# Designing a minibinder for an IraD/Gp25-like protein

An arginine flanked by a valine and an isoleucine marks the edge strand of the target, a bacterial IraD/Gp25-like domain-containing protein. All structures and binding effects described here are computed predictions, not laboratory measurements.

Target: MTRGMSRDSGKELKGIDHLRQSITDILTTPVGTRVWRRDYGSRLPRLVDRPINQSLIVDLVAATAEALDRWEPRLKLEKVRIVSASAAGQVELNLIGYYIPEGRRITLEGLVVS

Starting binder: DDELPEGYEVIAYFVEKNGVTYAFVYIEKDGKERLIAAFKWNLNSSSFEAVPSHRFSSDEDEAIEEAYEIIEELE

Here is the predicted structure of the unmutated complex.
């Protein structure tokens, strides 16, 4: 479960690479779209096409933290940076957090949700 | 309008105290941060609940320390 396969190479993804893939999948999967886990995913895909205002910015942060808390326990989230956001349907995030299996802080940059 | 204005970024900090996670959301421009929202994580609902905001320093380290003071007032 904590190890996955790269789609392109068939190689086993380990450690941080698997974490990034998992987080990307969680954040980009609209809740209600998985046949066997309908609550899996995040609210982000449905938020990214709304008008950008302070309330939406807060919702983007909350949706990120809520999804990762529920579905990615290996990362203790410490900081989220929204680098860009557009009502055309794209948000770019950088995440900083504590990676529990290795006991160290990591940064995941360039996570795009559309 | 319909996008984050040029030069603006959003920074959210998550801090934990006594088993409760708090989130503090800032808008940043030109290296200066302004607090726009503070939240408390509710484990039962798996969602953030708004907490009363206070005026905070634009200095990141001071804003985080002030956030802890707000958390103590709520307890």
């Amino acid at each position: 479960m904590t190890r996955g396969m790269s789609r392109d190479s068939g190689k086993e993804l380990k450690g941080i690479d698997h974490l990034r893939q998992s987080i990307t999948d969680i954040l980009t999967t609209p809740v209600g779209t998985r046949v066997w886990r309908r609550d899996y995913g995040s609210r982000l895909p449905r938020l990214v096409d709304r008008p950008i205002n302070q309330s939406l910015i807060v919702d983007l942060v909350a949706a990120t933290a809520e999804a990762l808390d529920r579905w990615e326990p290996r990362l203790k989230l410490e900081k989220v940076r929204i680098v860009s956001a557009s009502a055309a349907g794209q948000v770019e995030l950088n995440l900083i957090g504590y990676y529990i299996p290795e006991g160290r802080r990591i940064t995941l940059e360039g996570l795009v949700v559309s | 309008d319909d996008e984050l204005p040029e030069g603006y970024e959003v920074i959210a900090y998550f801090v934990e105290k006594n088993g409760v996670t708090y989130a503090f959301v800032y808008i940043e421009k030109d290296g200066k941060e302004r607090l726009i929202a503070a939240f408390k994580w509710n484990l039962n609902s798996s969602s953030f609940e708004a907490v009363p905001s206070h005026r905070f320093s634009s200095d990141e380290d001071e804003a985080i320390e002030e956030a802890y003071e707000i958390i103590e007032e709520l307890e």

That arginine is target R81. The binder's first strand pairs with the strand carrying it, while the rest of its sheet faces a target helix. Each mutant is made from, and compared with, the best design so far. Substitutions are always in the binder.

## 1. K29→R/S46→R

Binder K29, in strand 2, has no lasting target contact, and S46, in strand 4, grazes target E66. What do two arginines do?

Prediction: Affinity is expected to stay about the same, so the starting design remains. R46 forms a salt bridge with target D69 but nears positive target R70, and binder E60 loses its bridge to target K79. These effects may cancel.

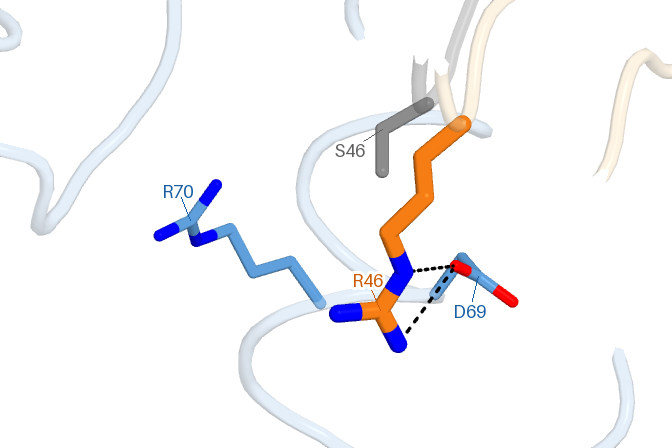
S46→R beside target D69 and R70, with the old side chain gray, the new one orange and target residues blue. Here and below, any dashes link polar atoms that lie close in one sampled model; the text follows the consensus of the predictions, so the two can differ.

## 2. F39→L

Binder F39, in strand 3, rests on V58 of the target helix. How does leucine compare?

Prediction: This mutant is predicted to bind better and is carried forward. L39 still meets V58, and binder A37, F48 and L74 gain packing on target V58, E66 and K79, respectively, although binder E60 loses its bridge to K79. The smaller side chain may let the sheet settle closer.

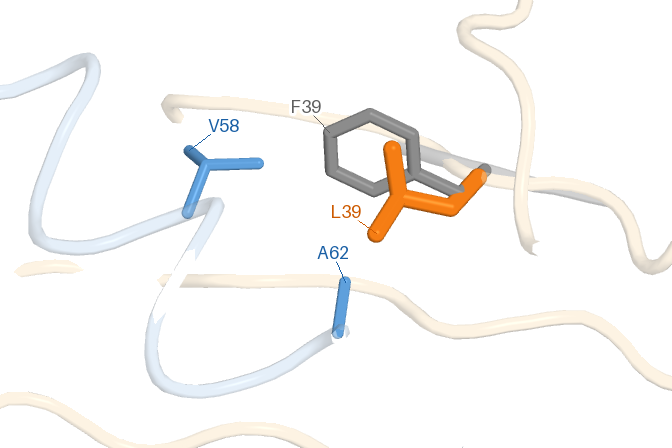
F39→L with target V58 and A62.

## 3. E9→G/L74→F

Binder E9, in strand 1, forms a salt bridge with target R81, while helical L74 touches target K79, I96 and R105. What follows from replacing both?

Prediction: Modelled binding is similar, and neither substitution is kept. G9 gives up the bridge, and F74 trades target K79 for E78. The bridge may be dispensable, or the ring may compensate.

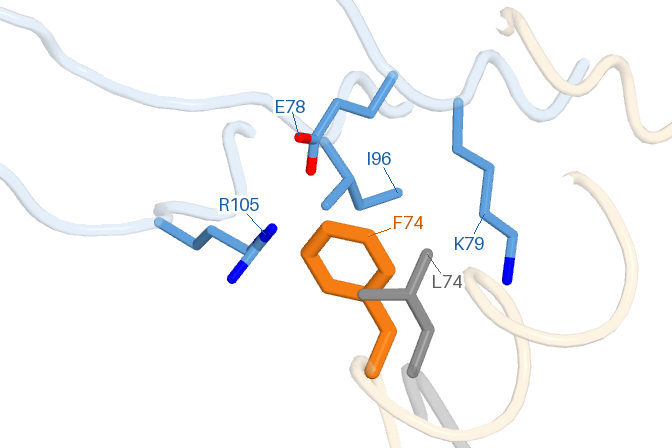
L74→F with target E78, K79, I96 and R105.

## 4. D2→M

D2, in the binder's N-terminal loop, shares a backbone hydrogen bond with target A87. Does methionine change anything?

Prediction: Expected affinity is about level, so D2 stays. M2 keeps the bond and reaches target R50 and P51, but binder F48 and L74 lose target E66 and I96, respectively, perhaps offsetting the gain.

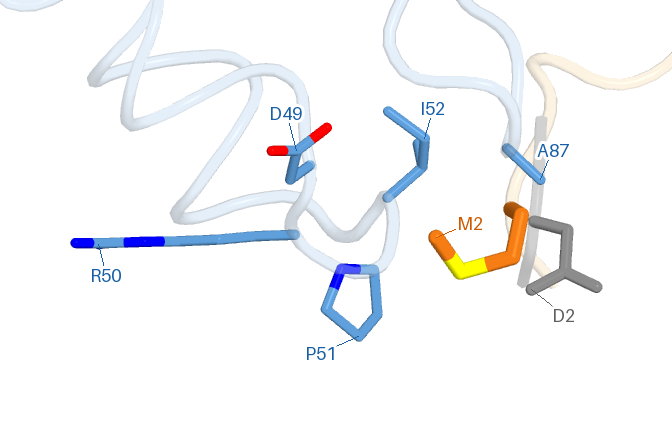
D2→M with target R50, P51 and A87.

## 5. F14→H/L74→I

Binder F14, in strand 1, lies against target A65 and L77 through V80, and L74 meets target K79, I96 and R105. How do histidine and isoleucine fare?

Prediction: The mutant is predicted to bind far more weakly and is dropped. H14 retains the backbone bond to target E78 but packs only against A65 and L77, while I74 merely brushes the target. Lost nonpolar packing is a likely cause, though neither substitution is tested alone.

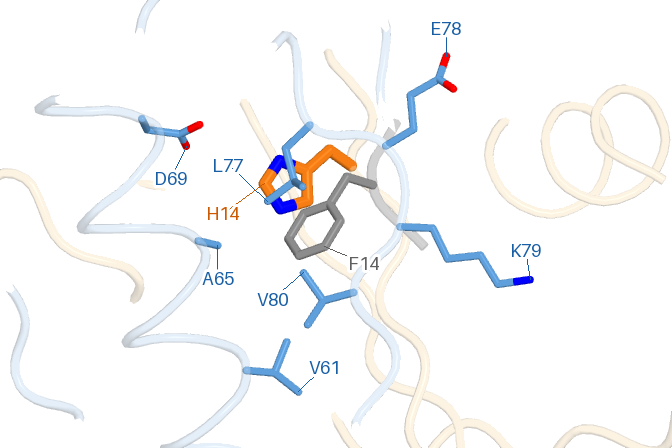
F14→H with target A65 and L77 through V80.

## 6. E3→R

Binder E3, in the N-terminal loop, leans on target S86. What does reversing its charge do?

Prediction: It is expected to be a comparable binder, and E3 stays. R3 spans target A85 to A87 and hydrogen-bonds to the S86 backbone. Binder F48 and L74 lose some packing, which may balance this.

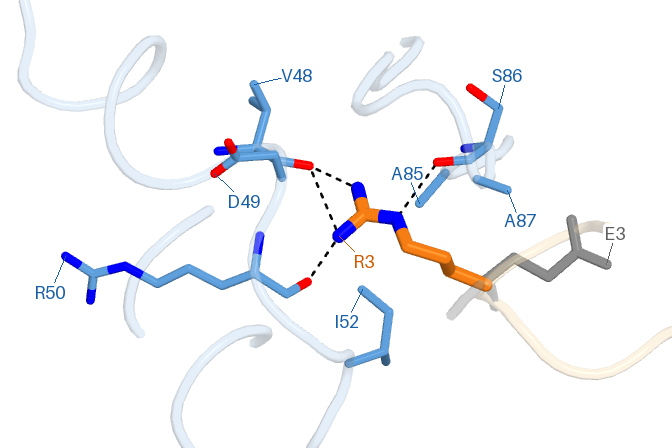
E3→R with target A85, S86 and A87.

## 7. S46→A

Binder S46 only skims target E66. Does its hydroxyl matter?

Prediction: Computed binding hardly moves, so serine remains. A46 is just as peripheral, suggesting the hydroxyl contributes little, although binder F48 and L74 again shed some packing.

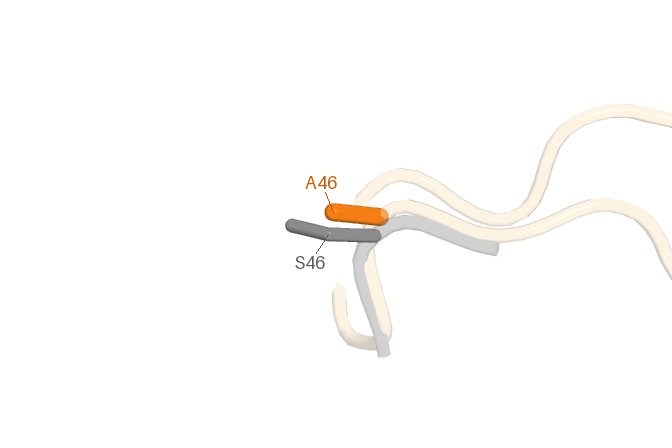
S46→A, with no target residue near enough to draw.

## 8. E73→A

E73, in the binder's helix, makes glancing contact with target R105. What happens without its charge?

Prediction: Affinity is expected to be essentially unchanged, and E73 is retained. A73 has no lasting contact. Binder L4 gains packing on target S84 and A85, while binder F48 loses its packing on target E66. The charge seems to add little here.

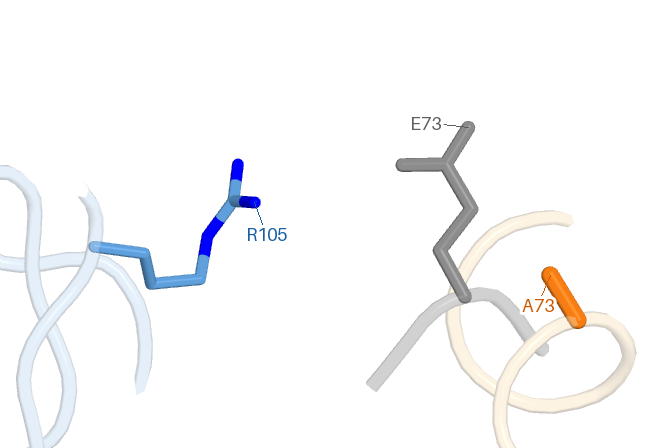
E73→A with target R105.

## 9. I11→V/V25→I

Binder I11, in strand 1, touches target K79 and R81, and V25, in strand 2, touches target V61. What if one shrinks and the other grows?

Prediction: The pair is expected to enhance affinity, and both join the best design so far. V11 keeps its partners, and I25 reaches target V58 as well as V61, while binder A37 loses V58. Fuller packing against the helix is a plausible reason, but neither substitution can be credited alone.

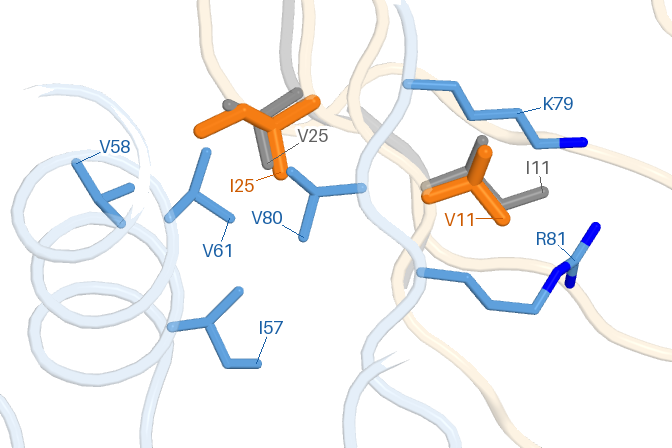
I11→V/V25→I with target V58, V61, K79 and R81.

## 10. V10→L/N42→V

Binder V10, in strand 1, sits against target I57 and I82, bonding to the I82 backbone. N42, in strand 3, has no steady target partner. How does this pair fare?

Prediction: It is predicted to bind much worse and is set aside. L10 keeps the same partners and V42 gains none. Binder E9 leaves target V83, while binder D2 and F14 gain packing. These contacts do not explain so large a drop.

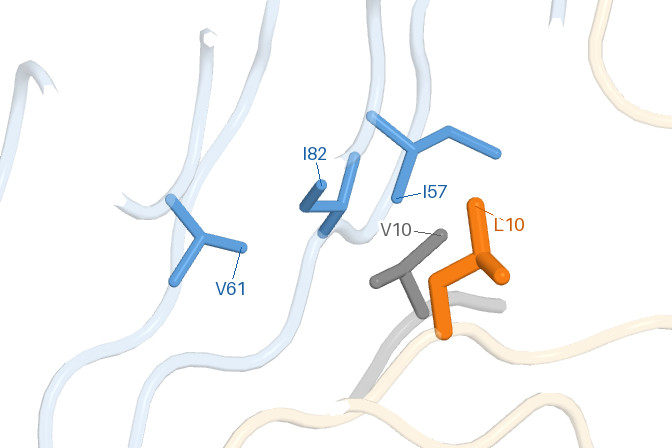
V10→L with target I57, V61 and I82.

## 11. I27→A/A67→M

Binder I27, in strand 2, grazes target I57, and helical A67 makes no lasting target contact. Do these positions matter?

Prediction: The mutant is expected to be a weaker binder and is not kept. Neither new residue engages the target, and binder D1 loses a backbone bond to target I52. Altered packing within the binder may be responsible.

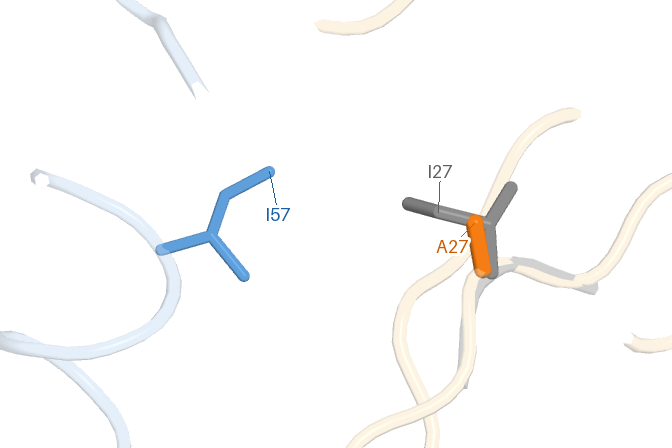
I27→A with target I57.

## 12. P5→F

Binder P5, in the N-terminal loop, has no steady hold on the target. What does an aromatic ring do here?

Prediction: It is expected to reduce affinity, so proline stays. F5 reaches target I57, but binder D1 and D2 lose their backbone bonds to target I52 and A87, and binder E9 leaves target V83. Proline's rigidity probably helps position the loop.

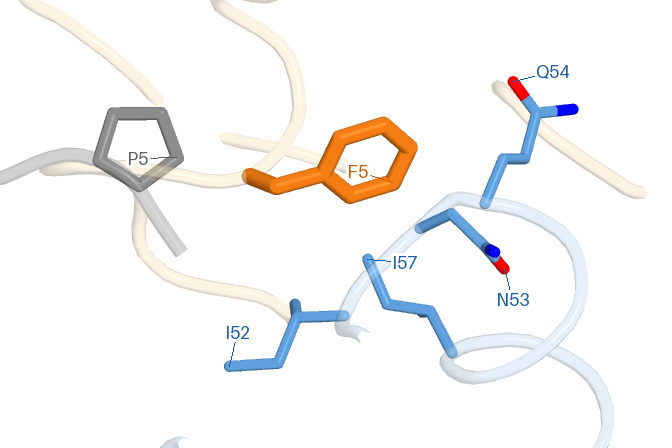
P5→F near target I52 and I57, with the old binder overlaid on the new pose.

## 13. E3→D/L4→Q

Binder E3 touches target S86, while L4 nestles among target I52, S84 and A85 and bonds to the A85 backbone. What do a shorter acid and an amide bring?

Prediction: The mutant is predicted to bind more weakly and is discarded. Neither new residue holds a contact, and the backbone bonds of binder D1 and D2 disappear. The loop may have lost a hydrophobic anchor, though D3 could also contribute.

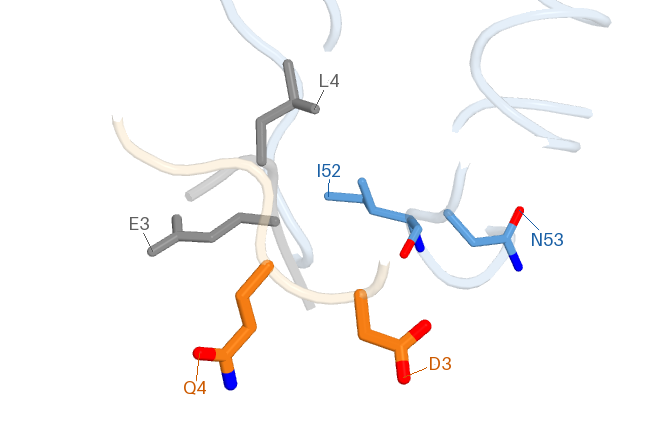
E3→D/L4→Q near target I52 and N53, with the old binder overlaid on the new pose.

## 14. V10→L

Binder V10 contacts target I57 and I82. What does leucine do by itself?

Prediction: It is predicted to bind worse, so valine remains. L10 preserves those contacts and the backbone bond, but binder I36 stops packing against target Q54. Compact, β-branched valine may fit this strand better. The larger drop in mutant 10 suggests that N42→V adds a penalty there.

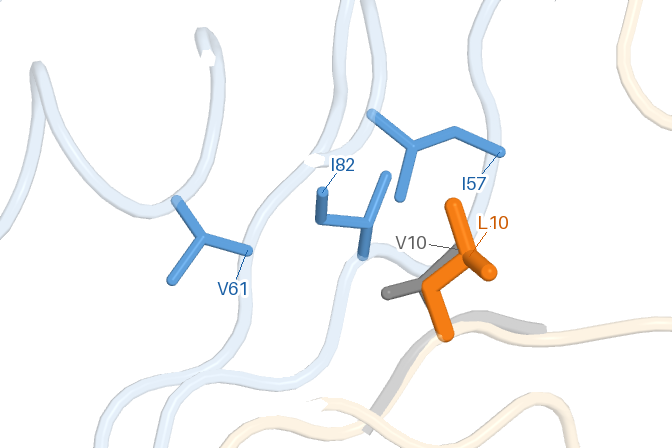
V10→L alone, with target I57, V61 and I82.

## 15. P5→F/V10→L

Binder P5 lacks a steady target partner, and V10 meets target I57 and I82. How do these substitutions behave together?

Prediction: The combination is expected to be a far weaker binder and is dropped. F5 touches target I52 and I57, and L10 keeps its partners, but binder D1 and D2 lose their backbone bonds and E3 leaves target S86. The separate penalties appear to accumulate.

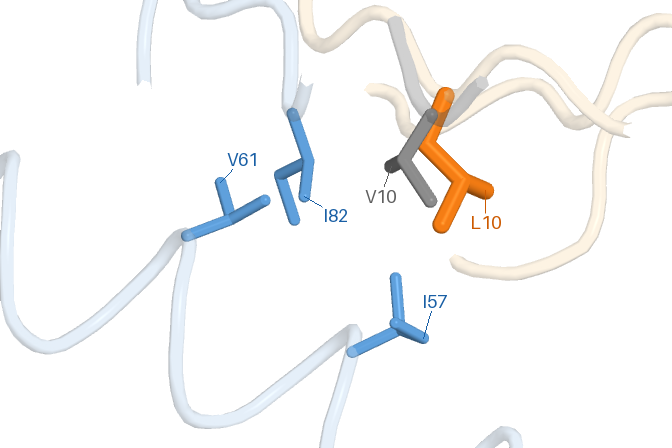
V10→L in the double mutant, with target I57, V61 and I82.

## 16. L4→I/A12→F

Binder L4 touches target I52, S84 and A85. A12, in strand 1, faces target V61 and bonds to the V80 backbone. What do an isomer and a larger side chain do?

Prediction: They are expected to reduce affinity sharply, and neither is kept. F12 retains the bond and contacts target I57, V61, V80 and I82. I4 shifts to target Q54, and binder D1 through E3 lose their contacts. Crowding by the ring, a displaced loop, or both may be the cause.

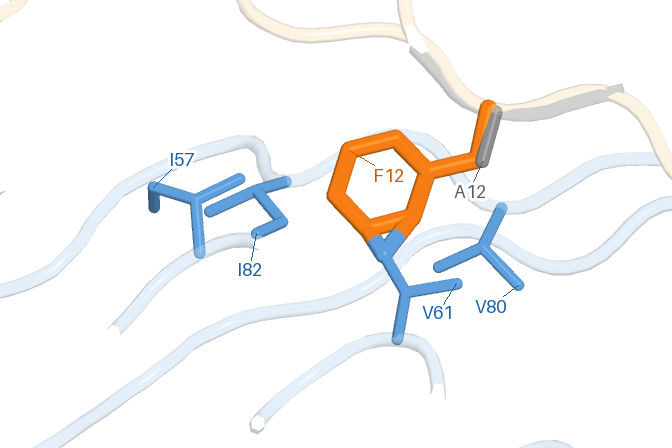
A12→F with target I57, V61, V80 and I82.

## What this target wants

The best design overall carries I11→V/V25→I/F39→L and is predicted to bind far more tightly than the start.

Final binder: DDELPEGYEVVAYFVEKNGVTYAFIYIEKDGKERLIAALKWNLNSSSFEAVPSHRFSSDEDEAIEEAYEIIEELE

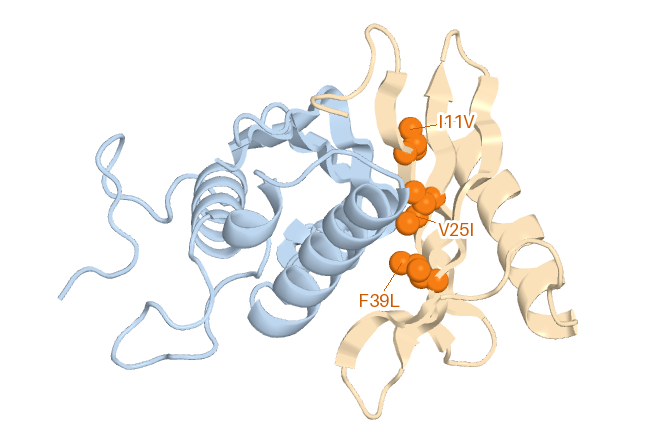
The final complex, with the target pale blue, the binder pale orange and I11→V/V25→I/F39→L as orange spheres.

The predictions favor a binder strand whose positions 10, 12 and 14 pair with the backbone of target I82, V80 and E78. Valine is preferred to leucine at 10, and paired substitutions suggest keeping 12 small and 14 phenylalanine. Binder E9 and E28 complement target R81, though E9 may be optional.

Against target V58 and V61, the predictions favor medium aliphatic side chains: leucine at binder position 39 and isoleucine at 25, the latter tested only alongside V11. Binder W41 and F48 cover the helix near target E66, and binder L74 supplies nonpolar packing around target I96.

The N-terminal loop fares best in the models with L4 and P5 in place and its backbone bonded to target I52, A85 and A87. The predictions argue against disturbing that loop or adding bulk at positions 10 and 12, and show no clear benefit from extra arginines at the rim.